# Design review: a nanobody against an archaeal MIP18 family-like domain-containing protein

The starting design is a 118-residue nanobody whose three binding loops (CDRs) cover a largely hydrophobic patch of helices and loops on an archaeal MIP18 family-like domain-containing protein. All structures and binding changes here are computed predictions, not observations.

Target: MSLDKKDVMRVLENVYDPEYPASIVEMGMVDEDSVEVGDGEVKVQFKPTTPFCPMGGLIGVLIRYALEKALNVKAEVRVKPGTHLNEAMVNTMINDEAQYKRVLGQLSDMGMLERCVKVK

Starting binder: EVQLVESGGRLVRTGGSLRLSCAASGSIRSIFFTGWFRQAPGKEREVVALIVVLLGLIWHADFVKGRFTISRDNAKNTVYLQMNSLKPEDTAVYYCAALDLPTIRWYWGQGTQVTVSS

Backbone model:
Amino acid sequence: MSLDKKDVMRVLENVYDPEYPASIVEMGMVDEDSVEVGDGEVKVQFKPTTPFCPMGGLIGVLIRYALEKALNVKAEVRVKPGTHLNEAMVNTMINDEAQYKRVLGQLSDMGMLERCVKVK
Amino acid sequence: EVQLVESGGRLVRTGGSLRLSCAASGSIRSIFFTGWFRQAPGKEREVVALIVVLLGLIWHADFVKGRFTISRDNAKNTVYLQMNSLKPEDTAVYYCAALDLPTIRWYWGQGTQVTVSS
Repeated sequence: MSLDKKDVMRVLENVYDPEYPASIVEMGMVDEDSVEVGDGEVKVQFKPTTPFCPMGGLIGVLIRYALEKALNVKAEVRVKPGTHLNEAMVNTMINDEAQYKRVLGQLSDMGMLERCVKVK
Repeated sequence: EVQLVESGGRLVRTGGSLRLSCAASGSIRSIFFTGWFRQAPGKEREVVALIVVLLGLIWHADFVKGRFTISRDNAKNTVYLQMNSLKPEDTAVYYCAALDLPTIRWYWGQGTQVTVSS
């Protein structure tokens, strides 16, 4: 099976902001232009709702989890350059394997993965 | 419930130093962020510095880099803000804050006044 950007966008439509009852697609945080699809790999850039959004790292972790779970791919998720005041910290939290696993574990323990990620 | 109590705010002269403390108590196991915000009269509350508790990651706002340092004593559940080279524009009420992860609720202290005189 080959993946395309529409497959990725369908998954992202089922990722919800922890604070607001809307998907991140509905909120304008991601679009098809911010998605790259490769062989077994997906890259996504997202725009936080404000230049400093404390939740940016958590949202990025939720995106990565949703993509990897739903599509069985390796996902690289980054804040869109120039849209967050602390891009390096956020991108490291999402993409450093040890940090990602620790944050993901905490989100799982607190029931947030089930609340925010509605993928099969 | 999370309770946060700030202390240490006072009047200091330009160029002076001050250390703020924030003791956390209650149901603190699920706190994801802790740190400091400030609000000057007629201005919006703004973030000064944050710690990602689980990871120990520290962030400082650009307008305080090199002057302010956030730290945390895990044993005492206390977060500190060391404020050096204070300027009149640092005058504000400083609030300790914590984000509870399951509820996505920010808890706030009552605030401590910092006044920097010329």

Numbering is sequential along each chain, not an antibody scheme. CDR1 rests Phe32 against target Leu58, Met93 and Val103. CDR2 lies along target Met89, Gln99 and Arg102, while CDR3 reaches from target Pro18 to Met112 and Arg115. Each variant is built on, and compared with, the best design so far, called the baseline.

## 1. L54I

Binder Leu54 in CDR2 touches target Arg102 and Gln106, with a backbone hydrogen bond to that arginine. With L54I, predicted binding goes up, and the change is kept. Isoleucine makes the same contacts, so they do not explain the gain.

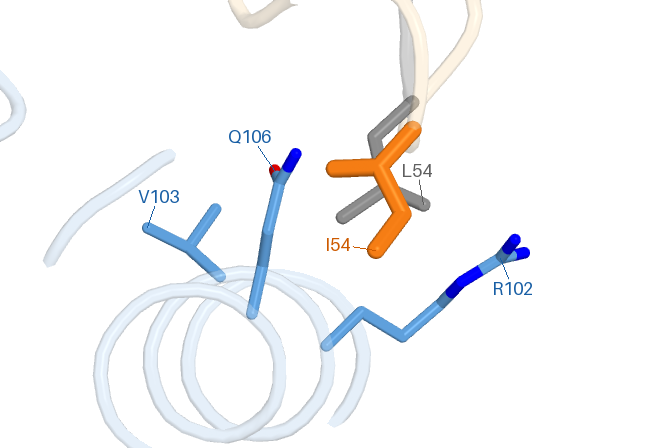
L54I beside target Arg102 and Gln106, with the old side chain gray, the new one orange and the target blue. Dashes in these pictures mark polar contacts in a single prediction; the discussion ignores those that don't recur across predictions.

## 2. P102R

Binder Pro102 in CDR3 rests on target Met110 and has a backbone hydrogen bond to Arg115. With P102R included, the binder is expected to track the baseline closely, so proline stays. Arginine only grazes both partners, suggesting that the proline ring is dispensable.

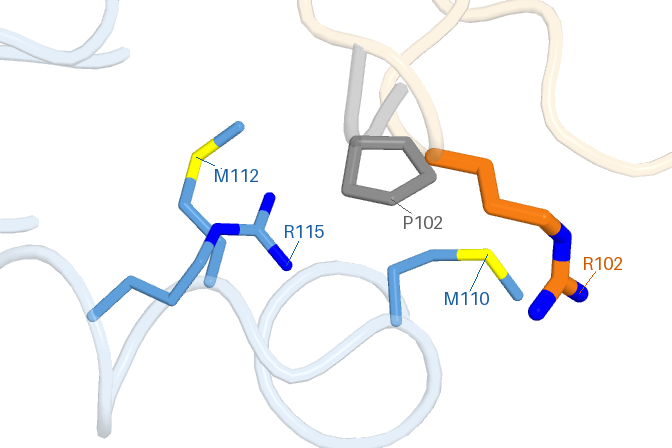
P102R near target Met110 and Arg115.

## 3. F32W and L101V

Binder Phe32 contacts target Leu58, Met93 and Val103; binder Leu101 in CDR3 contacts target Leu58, Gln106, Leu107 and Met112. Swap in F32W and L101V, and predicted binding ends up far weaker. Tryptophan shifts toward the leucine's former partners, while valine retains only Met112. Together they probably fill this hydrophobic surface less well.

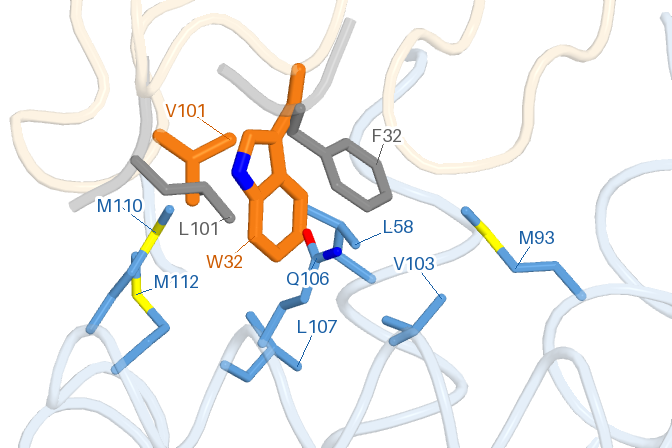
F32W and L101V among target Leu58, Met93, Leu107 and Met112.

## 4. R29E and L99V

Binder Arg29 in CDR1 brushes target Gln106, and binder Leu99 in CDR3 sits against target Met55. In the model, R29E with L99V disfavors binding. Glutamate finds no stable partner, and valine hardly reaches Met55. Either the reversed charge or the shorter side chain could be responsible.

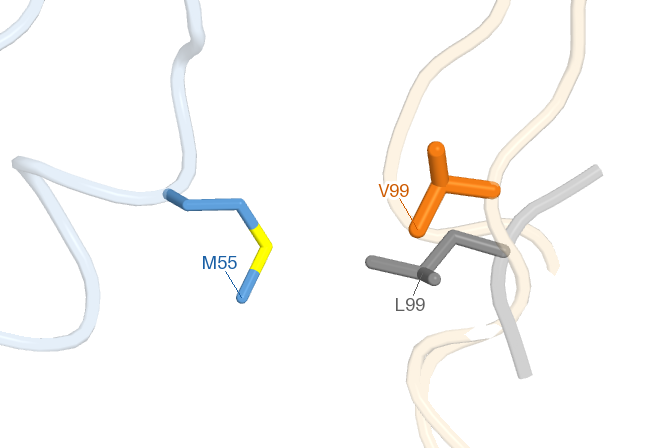
L99V beside target Met55.

## 5. R29Q and I54L

Binder Arg29 skims target Gln106, while binder Ile54 meets target Arg102 and Gln106. R29Q with I54L seems to hurt predicted binding badly. Glutamine makes no lasting contact, and leucine keeps the isoleucine's partners. Undoing L54I probably contributes, but the contacts do not explain so large a drop.

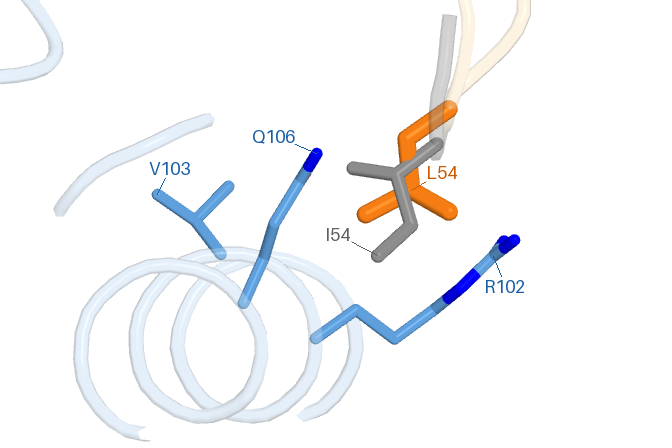
I54L beside target Arg102 and Gln106.

## 6. P102R and I104T

Binder Pro102 meets target Met110 and Arg115; binder Ile104 touches target Pro18, Glu19, Met55 and Met112. This variant behaves as an improved binder in the model, and both changes enter the baseline. Thr104 keeps Pro18 and Glu19 and hydrogen-bonds to target Arg115, which also gains a backbone bond with binder Leu101. Since P102R alone is neutral, the small polar threonine likely drives the gain, possibly helped by the arginine.

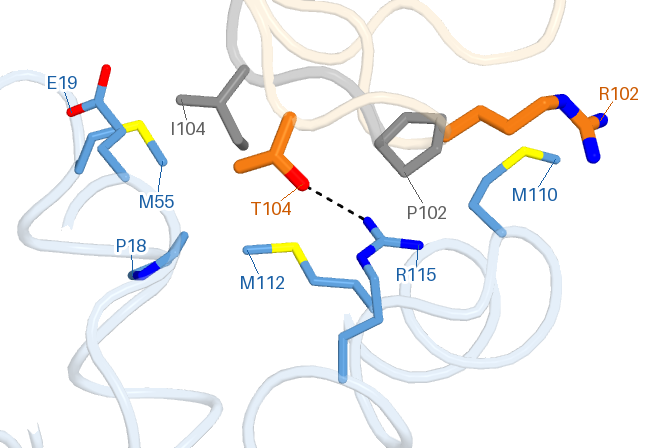
P102R and I104T near target Pro18, Glu19 and Arg115.

## 7. W106K

Binder Trp106 in CDR3 hydrogen-bonds to target Glu19 and lies against Pro54. With W106K, predicted binding falls sharply. Lysine merely grazes target Cys53, and its charge apparently cannot replace a ring that both packs and donates a hydrogen bond.

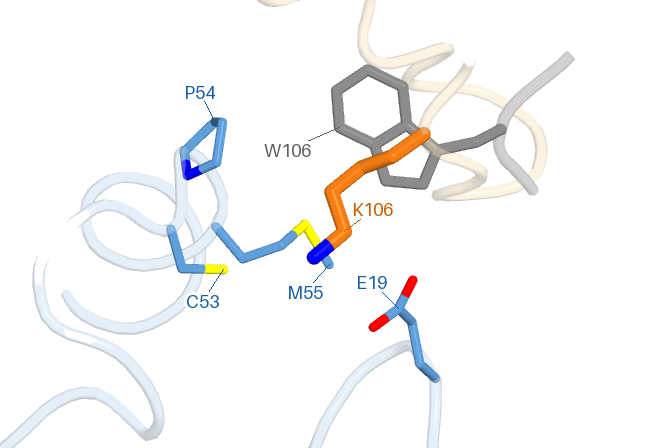
W106K near target Glu19, Cys53 and Pro54.

## 8. L55Y

Binder Leu55 in CDR2 nestles among target Met93, Gln99, Arg102 and Val103. Carrying L55Y, the binder is expected to fall far short of the baseline. Tyrosine hydrogen-bonds to the target backbone at Gln99 and Val103 but loses Met93. Neighboring binder residues also lose methionine contacts, suggesting that the ring disrupts packing.

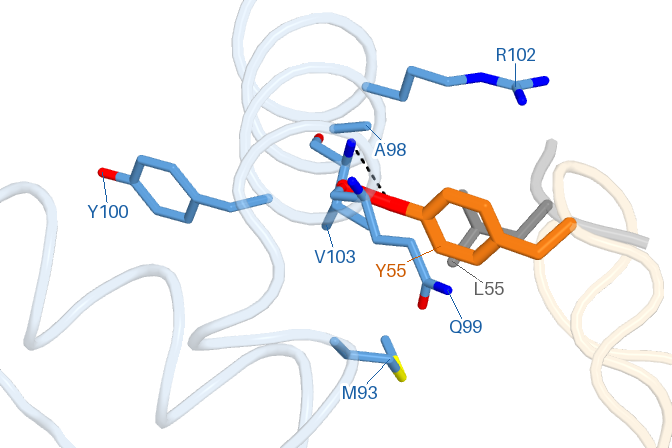
L55Y among target Met93, Gln99 and Val103.

## 9. L101Y

Binder Leu101 now contacts target Gln106, Leu107, Met110 and Met112, besides its bond to Arg115. Swap in L101Y, and the modelled binder ends up much weaker. No reliable binding pose emerges, so crowding by the larger ring is only a guess.

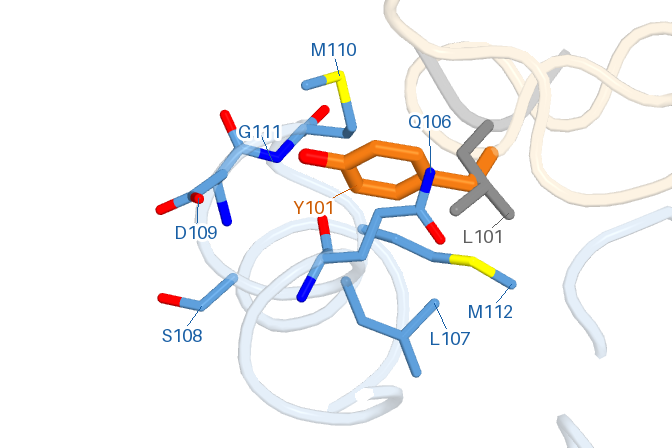
L101Y laid onto the earlier design's pose, near target Leu107, Met110 and Met112.

## 10. F32I and L101D

Binder Phe32 and Leu101 cover hydrophobic patches around target Val103 and Leu107, respectively. Together, F32I and L101D strongly disfavor predicted binding. The binder cannot be placed with confidence. Losing an aromatic ring and burying a charge are both plausible costs.

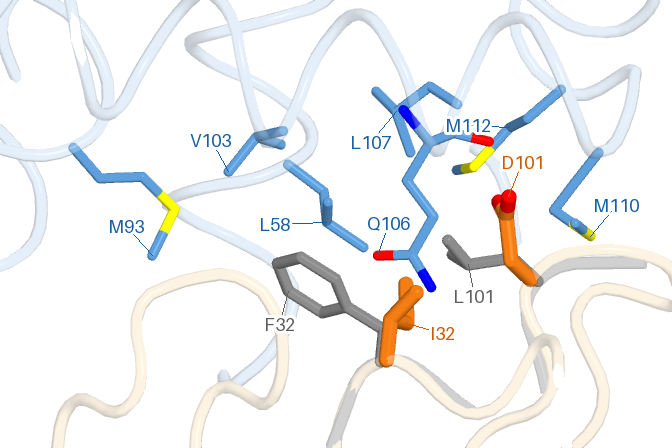
F32I and L101D laid onto the earlier design's pose, near target Leu58, Val103 and Leu107.

## 11. L55H, L57H and T104V

Binder Leu55 touches target Met93 and Val103 among others, binder Leu57 touches target Met89, and binder Thr104 bonds to target Arg115. The three changes appear to hurt computed binding severely. His55 loses Met93 and Val103, His57 trades Met89 for a hydrogen bond to target Gln99, and Val104 lacks the hydroxyl that held Arg115. Any of these losses could matter.

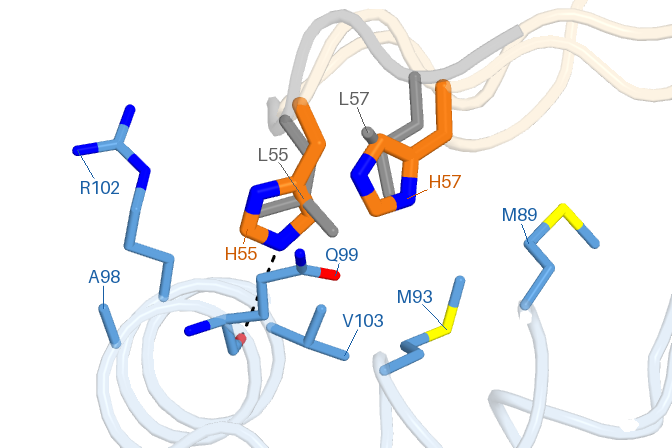
L55H and L57H near target Met89, Met93 and Gln99.

## 12. W59Y and L101H

Binder Trp59 in CDR2 covers target Phe52, Asn86 and Met89, while binder Leu101 sits by target Leu107 and Met112. The variant is modelled as a heavily compromised binder. Its pose is uncertain, though a polar ring at position 101 would fit the pattern of losses whenever that leucine is replaced.

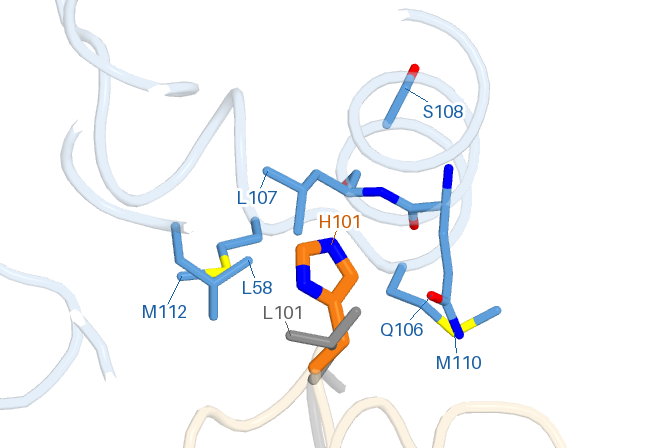
L101H laid onto the earlier design's pose, near target Leu107 and Met112.

## 13. L99F

Binder Leu99 leans on target Met55. With L99F, predicted binding stays put, and leucine is retained. Phenylalanine also reaches target Glu19 and Leu58, but binder Thr104 loses its bond to target Arg115, so gains and losses may cancel.

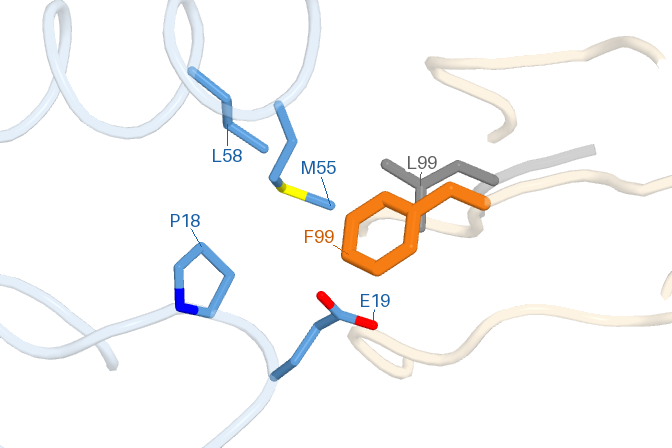
L99F among target Glu19, Met55 and Leu58.

## 14. L57F, T104S and W106R

Binder Leu57 touches target Met89; binder Thr104 and Trp106 share target Glu19 and reach Arg115 and Pro54, respectively. With all three changes, the binder is predicted to underperform the baseline badly. Phe57 keeps Met89 and Ser104 keeps Arg115, while Arg106 forms a salt bridge with Glu19 but leaves Pro54. Given W106K, losing tryptophan is a plausible cause, though not isolated here.

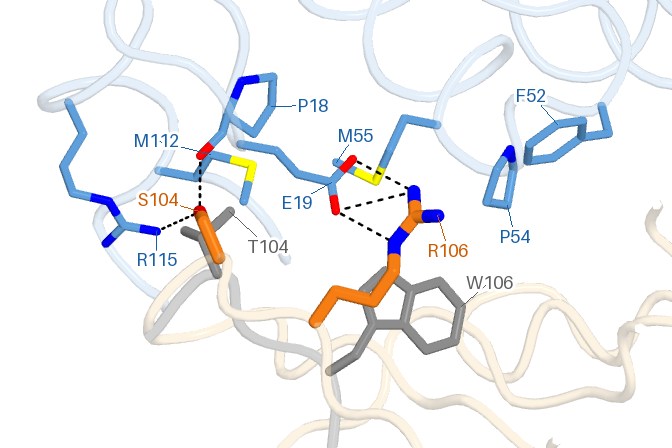
T104S and W106R near target Glu19, Pro54 and Arg115.

## 15. L57Q, I58A and W59F

In CDR2, binder Leu57 contacts target Met89, binder Ile58 grazes it, and binder Trp59 spans target Phe52, Asn86 and Met89. Swap in L57Q, I58A and W59F, and predicted binding is stronger, so all three are carried forward. Gln57 keeps Met89 and adds a hydrogen bond to target Gln99, Ala58 remains peripheral, and Phe59 retains Asn86 and Met89. Adding a bond while keeping Met89 covered may help, but the changes' effects cannot be separated.

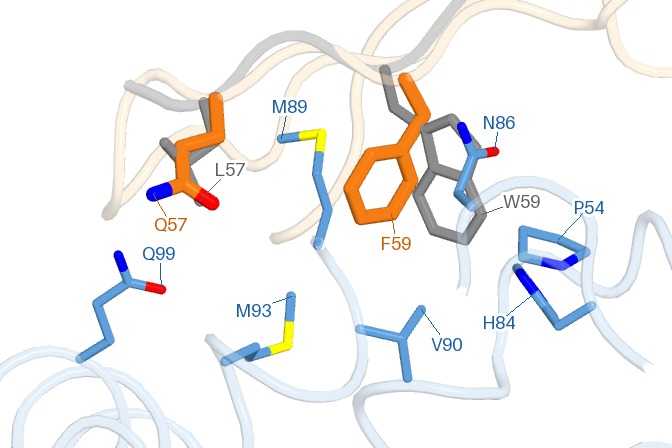
L57Q and W59F near target Asn86, Met89 and Gln99.

## 16. R102K

Binder Arg102 has a backbone hydrogen bond to target Arg115. R102K has a neutral influence on modelled binding, so arginine stays. Lysine rests on target Met110 instead, again suggesting a tolerant position.

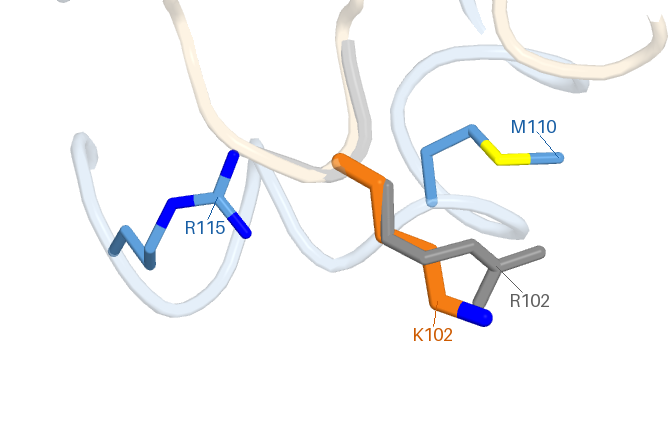
R102K beside target Met110 and Arg115.

## 17. V52F

Binder Val52 in CDR2 touches target Met93. V52F seems to hurt predicted binding greatly. The ring adds target Met89, but contacts with target Gln106 and Arg115 are lost elsewhere, so its bulk probably shifts the binder.

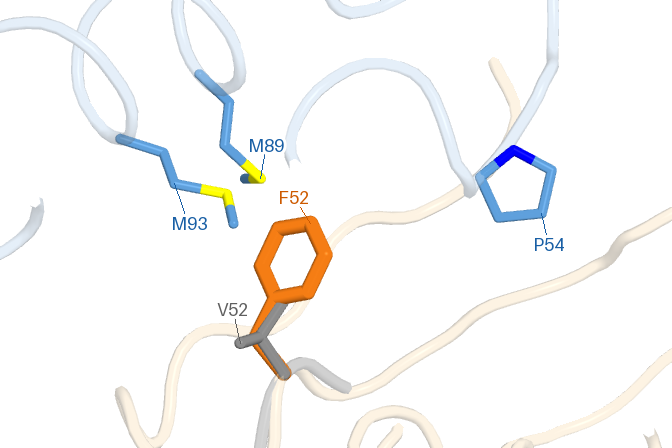
V52F beside target Met89 and Met93.

## 18. Q57K

Binder Gln57 lies on target Met89 and bonds to Gln99. In the model, Q57K behaves like the baseline and is not adopted. Lysine only brushes Gln99, which suggests that the glutamine's hydrogen bond is not essential.

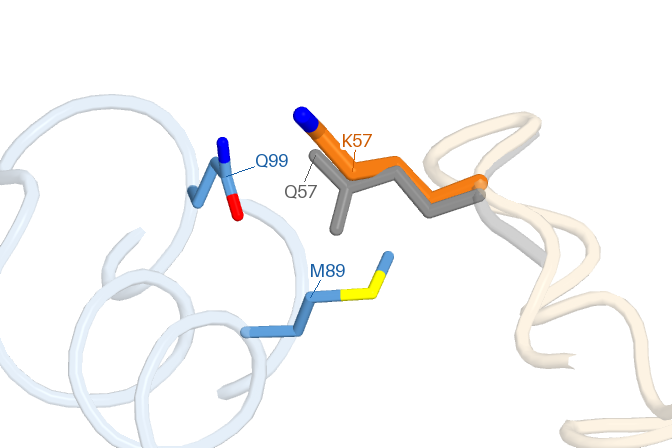
Q57K near target Met89 and Gln99.

## 19. F33L and L50F

Binder Phe33 in CDR1 and Leu50 in CDR2 both touch target Pro54. With F33L and L50F, predicted binding goes down. Both replacements still reach Pro54. Binder Gln57 loses its bond to target Gln99, but Q57K tolerates that loss, so the contacts offer no clear explanation.

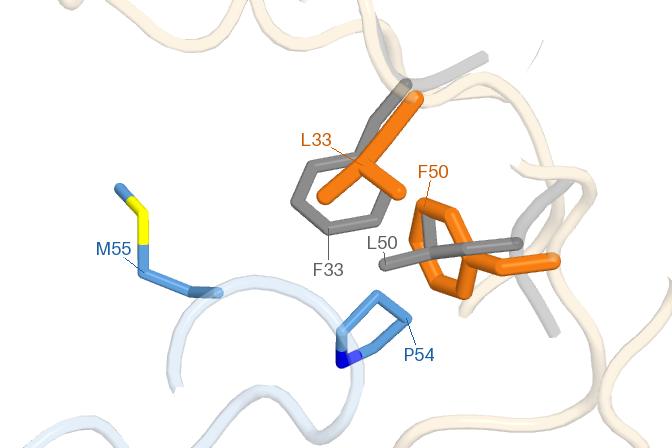
F33L and L50F beside target Pro54 and Met55.

## What this target wants

The best design is variant 15, carrying L54I, L57Q, I58A, W59F, P102R and I104T. It is predicted to bind far better than the start, with a confidently modelled interface.

Final binder: EVQLVESGGRLVRTGGSLRLSCAASGSIRSIFFTGWFRQAPGKEREVVALIVVILGQAFHADFVKGRFTISRDNAKNTVYLQMNSLKPEDTAVYYCAALDLRTTRWYWGQGTQVTVSS

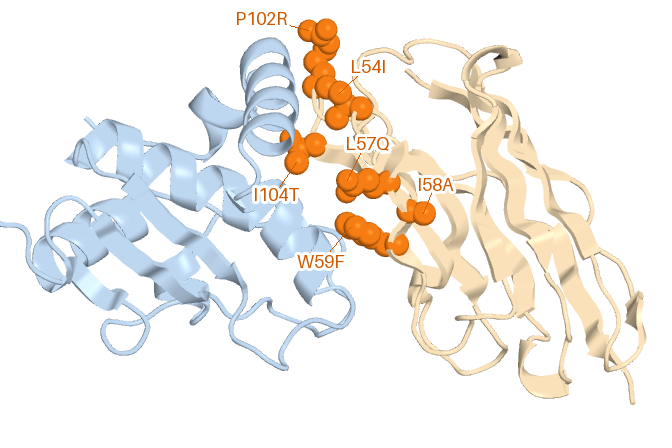
The final complex, with the target pale blue, the binder pale orange and side chains that differ from the start as orange spheres.

The predictions favor a closely fitted hydrophobic core: binder Leu55 against target Met93 and Val103, binder Leu101 against target Leu107 and Met112, and binder Trp106 across target Glu19 and Pro54. They also favor a compact Val52 and isoleucine over leucine at binder position 54. Binder Phe32 looks worth keeping, although it is never changed alone.

Around that core, the predictions favor binder Thr104, whose hydroxyl can reach target Arg115, and binder Gln57, Ala58 and Phe59 as a set. Binder position 102 accepts proline, arginine or lysine, position 57 accepts lysine, and position 99 accepts phenylalanine.

The model argues against aromatic bulk at binder positions 52, 55 and 101, and against replacing Trp106 with a positive charge. On this surface, new polar contacts do not appear to compensate for lost core packing.